Refining a minibinder against a Dabb family protein

The starting design was an 85-residue minibinder that laid its first strand along a strand of its target, a Dabb family protein from Flavobacteriaceae, and rested its second helix against the target's helices. All structures and binding effects described here are computed estimates that experiments would have to confirm.

Target sequence: MKVDSNNFEPTFVHNVYFWLKNPNSEDDKKVFKTSLRKFLDASKYANTNFIGVAPNATRDVVDGSFTFSLLVSFTSVENQQKYQDEEAHLTFIEESAHLWDKVVVYDSTTI

Starting binder sequence: GNHSFRMVMTRNPDLSPEEERAALRRLRRLIRRFRRRYRRAARRARRSGSSRDIRRARRDLRRLQQVQFGLFMFRRFGFDVEIED

The two are predicted to dock like this:
Amino acid sequence: MKVDSNNFEPTFVHNVYFWLKNPNSEDDKKVFKTSLRKFLDASKYANTNFIGVAPNATRDVVDGSFTFSLLVSFTSVENQQKYQDEEAHLTFIEESAHLWDKVVVYDSTTI
Amino acid sequence: GNHSFRMVMTRNPDLSPEEERAALRRLRRLIRRFRRRYRRAARRARRSGSSRDIRRARRDLRRLQQVQFGLFMFRRFGFDVEIED
């Protein structure tokens, strides 16, 4: 059983923040989460993933205005592109994009 | 910089036809710029064969692909796309 998180060694990290049009709609949030989880479970290329929410308490410097966050890690930049081109990814967009108001993507590579 | 890339997509349902055309022109200009950048890097990598030049060409291809995705999102779903490289 792995108990040491120090084994996390991605070369490319894809961070996405979603603002939904109706961030207080439990129905909209359920549709979004269900669709995103289905995509991530079907993906051949996502190495590690995390779906999060803004914490309840934030400091002034912390932007907690997003509805959901997504982190996906990859062992190569080529695998992120393959992930982005997957049919399941297009399905996620088709199912959920009508719920989105704003999306911010931060991609980064290891130093 | 070399280690990061940022994209912002914002829904703009109230765009006039003129504003939509302007956004499309801006995105097409951005694609041309990144395509030229990629083509130069690819030629350099083919001539040199060096690992550094190959990595630069792959990075520039990736950035071009991201801008192309931005155009898809604009045309299909009406998201205005901003990119910071």

Binder residues H3, F5, M7, M9 and R11 made backbone hydrogen bonds along the target from T109 to D101. Binder F69, F72, M73, F77 and F79 covered a largely hydrophobic patch around target L90, I93 and W100. Each trial mutated the binder and was compared with the reference, the best design up to that point.

Trial 1, H3Y/F69L/F79W, replaced a histidine hydrogen-bonded to target T109 and T110, and rings lying against target Q84, H89 and I93 (F69) and W100 (F79). It was predicted to destabilize the complex greatly. No reliable binding mode emerged, so the cause could not be located.

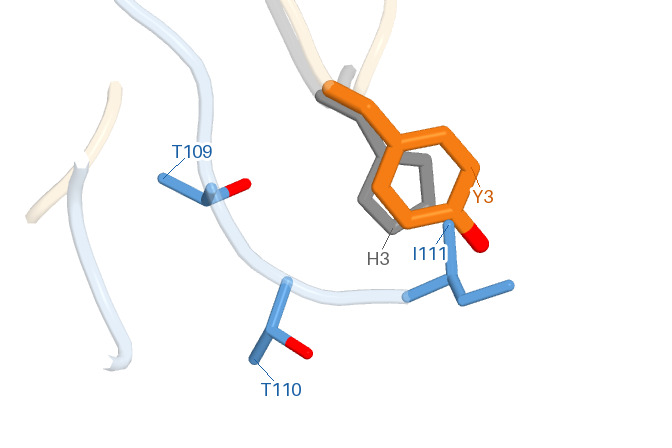
H3Y near target T109, T110 and I111, with the old side chain gray, the new one orange and target residues blue. The close-ups each come from a single predicted structure, whose polar contacts are dashed; the text follows the consensus of the predictions, so the two can differ.

In trial 2, S4H/F79I changed a serine grazing target D107 and S108, along with the ring on target W100. The pair was predicted to destabilize the complex. H4 remained peripheral and I79 still met W100, but binder F69 lost target I93, suggesting that the smaller side chain at 79 may have shifted nearby packing.

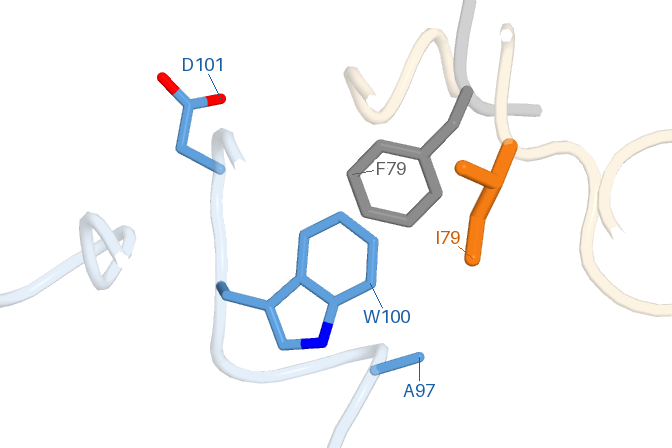
F79I with target A97, W100 and D101.

Trial 3 made R11S/R62T/Q66N. R11 had bonded to the target backbone at A97, W100 and D101, close to positively charged K21. R62 had touched target F12, V77, Q80 and D107, and Q66 had bonded to target Q84. Predicted stability was essentially unchanged, and the reference stayed. S11 kept the backbone bond to D101, T62 bonded to target Q81 and N66 to D107, so neither arginine appeared indispensable.

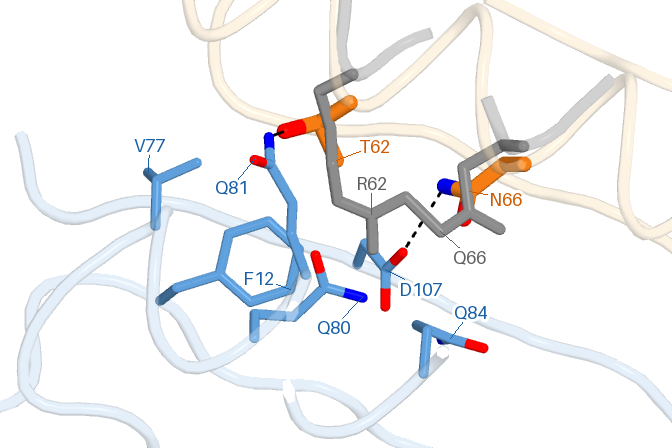
R62T/Q66N with target F12, V77, Q80, Q81, Q84 and D107.

Trial 4, M7I/M73W, exchanged one methionine paired with target V105 and another nestled against target I93 and W100. A large destabilization was predicted, with no dependable placement of the binder. Tryptophan may have crowded the patch, although the branched isoleucine could also have contributed.

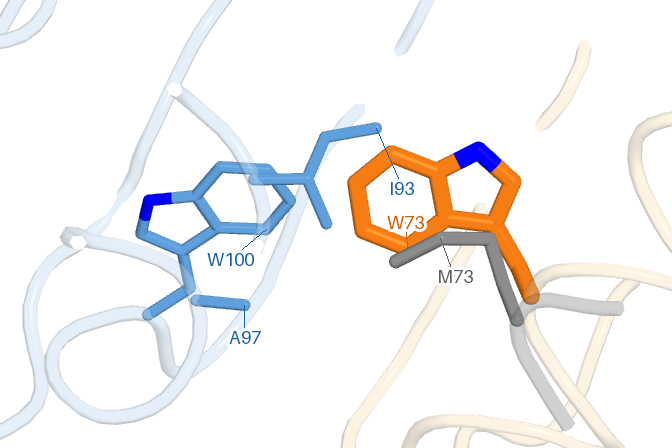
M73W with target I93, A97 and W100.

M7F/V8G, in trial 5, altered the neighbors facing target V105 and V104. These mutations were predicted to destabilize the complex. F7 kept its backbone bond and packed against V105, whereas G8 hardly reached V104. Glycine offers no side chain for packing and favors strands poorly, making it a plausible culprit.

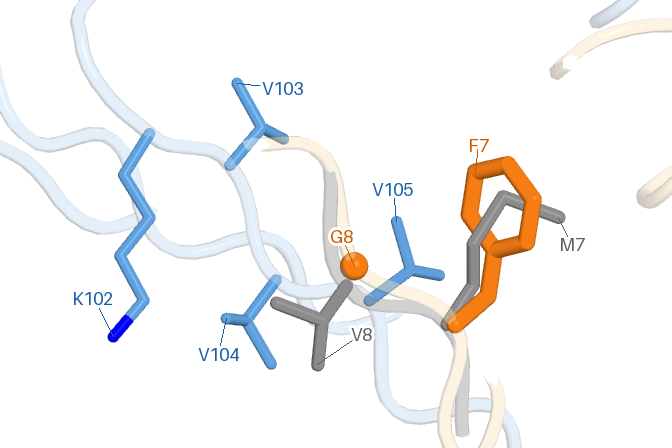
M7F/V8G along target K102 to V105.

Trial 6 combined F5Y/M7F/V8N/R11A, at strand positions contacting target D107, V105, V104 and D101, respectively. The complex was predicted to be much less stable, and its arrangement was uncertain. Putting polar asparagine in place of a packing valine may have hurt, but no mutation was isolated.

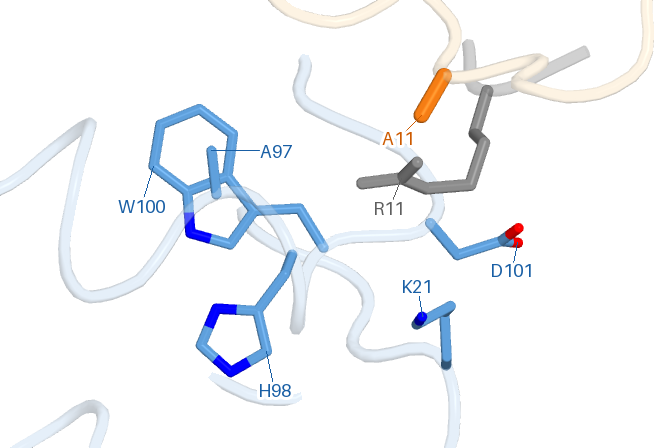
R11A, overlaid on the earlier design's pose, with target K21, A97, H98, W100 and D101.

In trial 7, V8A/M9S/F69Y/M73L changed strand residues resting on target V104 and V103, and both helix residues flanking target I93 at 69 and 73. This was predicted to destabilize the complex severely. No trustworthy pose was found, perhaps because strand and helix packing were disturbed together.

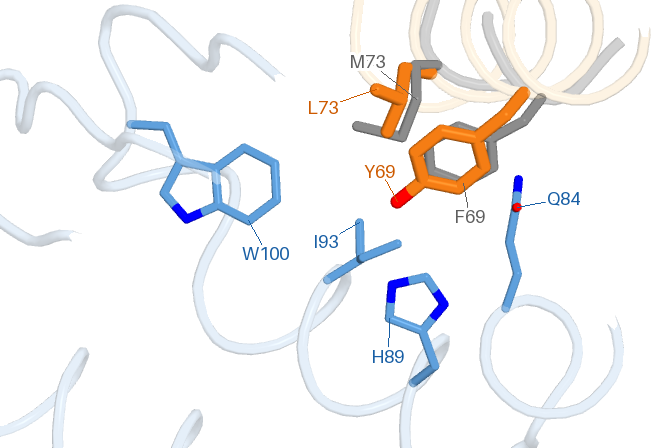
F69Y/M73L with target Q84, H89, I93 and W100.

Trial 8 introduced R58A/Q65R/Q66M. R58 had formed a salt bridge with target E78, Q65 had leaned on target Q81, and Q66 had bonded to target Q84. The set was predicted to stabilize the complex and became the reference. R65 kept Q81 and added a salt bridge to target D85, while A58 made no lasting contact and M66 only brushed the target. The new charge pair plausibly outweighed the lost one.

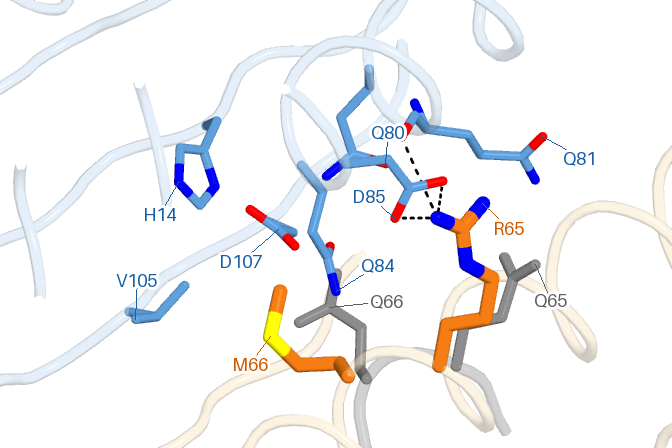
Q66M/Q65R with target H14, Q80, Q81, Q84, D85, V105 and D107.

Trial 9, A58G/M73P, replaced an alanine clear of the target and the methionine on target I93 and W100. The prediction was a strong destabilization, without a credible pose. Glycine loosens helices and proline interrupts their hydrogen bonds, so the binder's helix probably suffered.

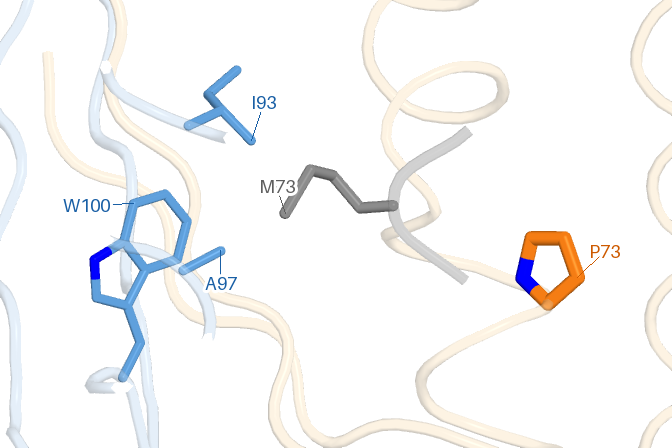
M73P, overlaid on the earlier design's pose, with target I93, A97 and W100.

For trial 10, H3Q/V8A/M66E/F79V changed residues that bonded to target T109, packed on V104, skimmed D107 and covered W100, respectively. It was predicted to destabilize the complex markedly. Q3 kept only the backbone bond, A8 scarcely met V104, and V79 still touched W100. E66 brought a negative charge beside D107, likely adding repulsion to the thinner packing.

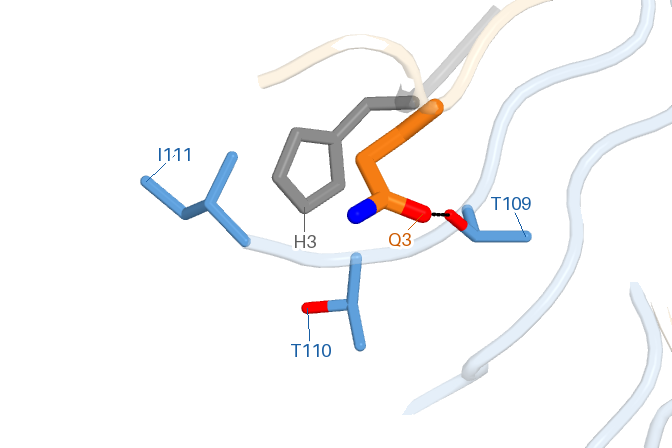
H3Q with target T109, T110 and I111.

Trial 11, R6V/M7S, removed an arginine that bonded to and lay against target Y106, and the methionine now packing on target V105. Predicted stability fell sharply. V6 touched Y106 without the hydrogen bond, and S7 retained only its backbone bond. Strand pairing apparently needed side-chain support.

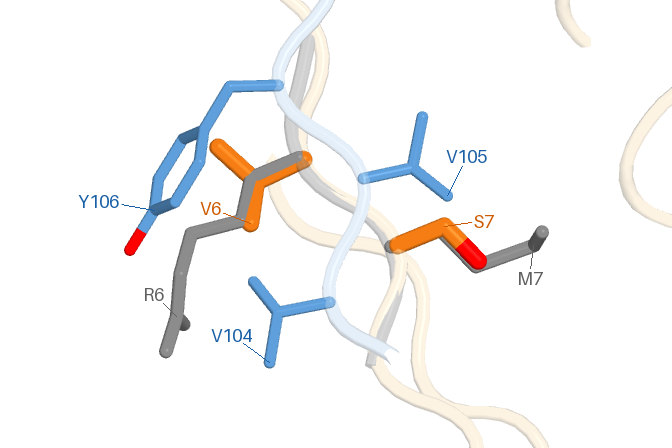
R6V/M7S with target V104, V105 and Y106.

In trial 12, A58K/F79E replaced the noncontacting alanine and the ring on target W100. A large destabilization was predicted. Although K58 formed a salt bridge with target E78 and E79 bonded to W100, binder M73 lost its hold on W100. The cost of placing a charge in this hydrophobic patch may have exceeded those gains.

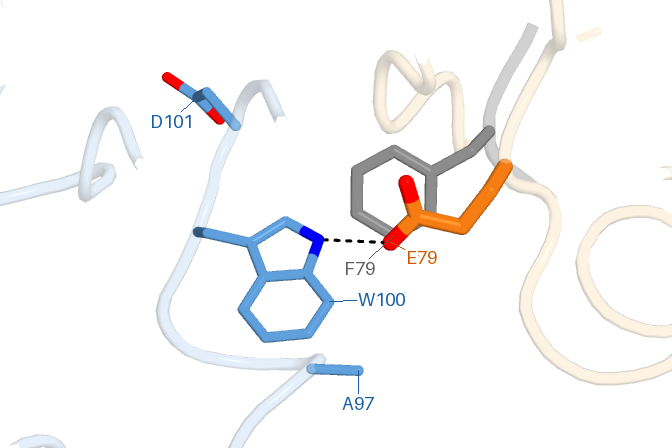
F79E with target A97, W100 and D101.

Trial 13 made F5Y/R11K/F69T/F79Y, at positions contacting target D107, D101, H89 with I93, and W100, respectively. It was predicted to destabilize the complex greatly and gave no reliable structure. Small, polar threonine seemed a poor substitute for F69, though its effect was not separated from the others.

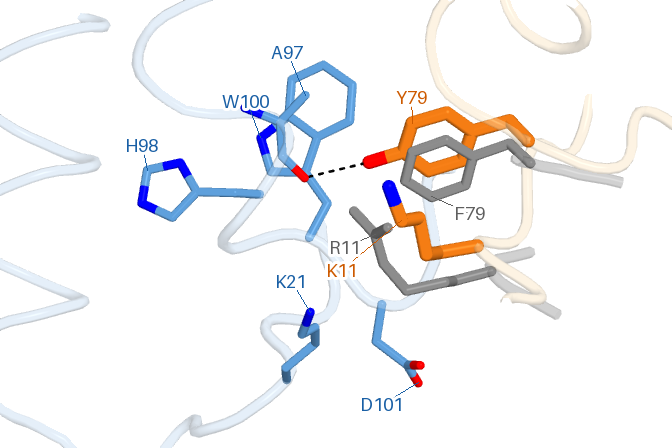
R11K/F79Y with target K21, A97, H98, W100 and D101.

Trial 14, R62K/F77Y/F79Y, changed the arginine on target F12 and V77, the ring on target I93, E94 and A97, and the ring on target W100. It was predicted to leave stability about the same and was not kept. K62 bonded to target Q80, Q81 and Q84, Y77 lost E94, and Y79 kept its packing while bonding to the backbone of A97 and W100. Tyrosine at 79 could thus be accommodated, probably because it preserved the ring.

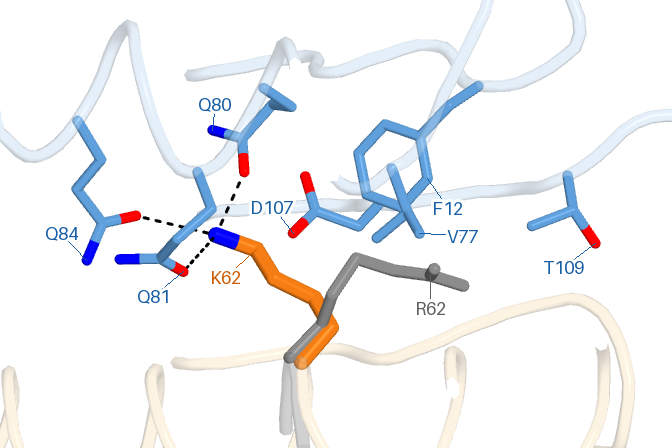
R62K with target F12, V77, Q80, Q81, Q84, D107 and T109.

Trial 15 introduced R11F/N12R/S16T/L61N. Of these, only R11 had steady contacts, at target A97, W100 and D101, with target K21 nearby. The mutations were predicted to stabilize the complex, and all entered the reference. F11 packed against K21 and D101 and kept the backbone bond to D101. R12 and T16 stayed clear, and N61 just grazed target Q81. Since serine at 11 had brought no net gain in trial 3, the added packing may have mattered beyond removing repulsion.

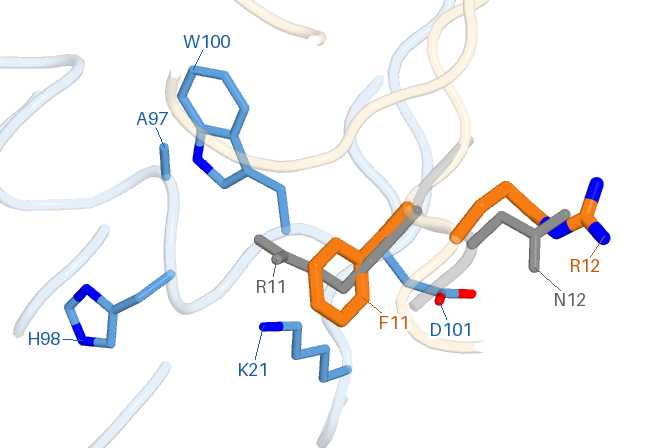
R11F/N12R with target K21, A97, H98, W100 and D101.

In trial 16, T10V/R62N replaced a threonine barely reaching target D101 and K102, and the arginine against target F12, V77 and Q81. A more stable complex was predicted, and this became the reference. V10 packed on K102, N62 kept V77 and bonded to target Q80 and Q81, and binder M66 settled against target Q84. Valine's nonpolar surface and asparagine's compact amide could both have helped.

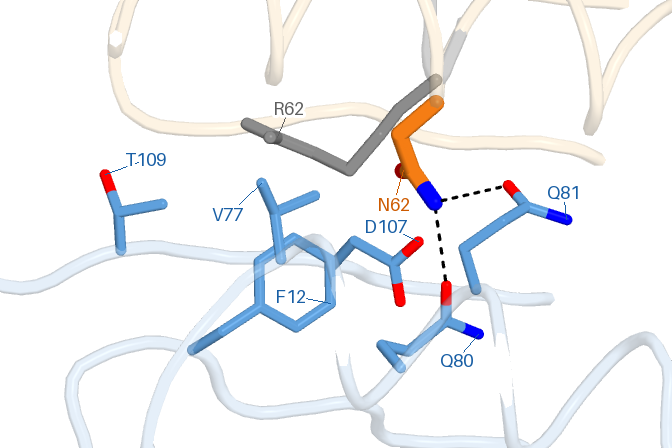
R62N with target F12, V77, Q80, Q81, D107 and T109.

Trial 17, A58R/N62R, restored two arginines, where alanine had skimmed target V77 and E78 and asparagine had bonded to target Q80 and Q81. It was predicted to destabilize the complex. R58 regained its salt bridge to E78, but R62 lacked the glutamine bonds, and binder M66 and F69 lost target Q84 and H89. The salt bridge seemingly could not repay those losses.

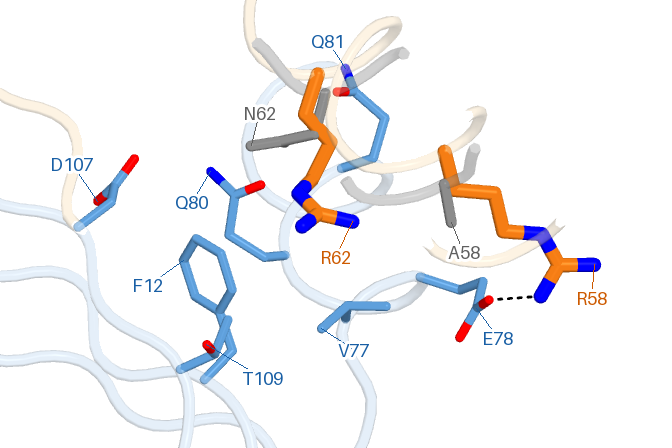
N62R/A58R with target F12, V77, E78, Q80, Q81, D107 and T109.

The best design was that of trial 16, carrying T10V/R11F/N12R/S16T/R58A/L61N/R62N/Q65R/Q66M. It was predicted to form a far more stable complex than the starting design, with a confidently modelled interface.

Final binder sequence: GNHSFRMVMVFRPDLTPEEERAALRRLRRLIRRFRRRYRRAARRARRSGSSRDIRRAARDNNRLRMVQFGLFMFRRFGFDVEIED

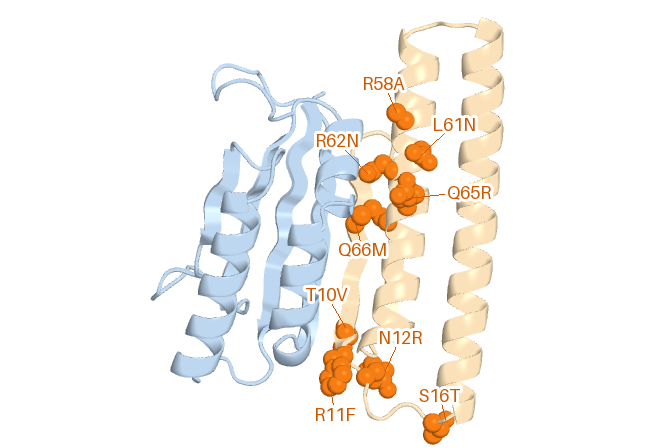
The whole final complex, with the target pale blue, the binder pale orange and side chains that differ from the start as orange spheres.

For this target, the predictions favored a binder strand paired along target D101 to T109, with H3 and R6 supplying side-chain hydrogen bonds and nonpolar residues at 7 through 11 supplying packing, including an aromatic ring beside target K21. Over target L90, I93 and W100, they favored retaining binder F69, F72, M73, F77 and an aromatic residue at 79. Around that patch, they favored N62 facing target Q80 and Q81, M66 on target Q84, and arginines at 65 and 76 opposite target D85 and E94. They disfavored shrinking the strand's side chains at 6 through 9, replacing F69 or M73, breaking the helix, and placing acids at 66 or 79, while a salt bridge from 58 appeared dispensable. Because the mutations came in groups, these preferences remain inferences about individual positions.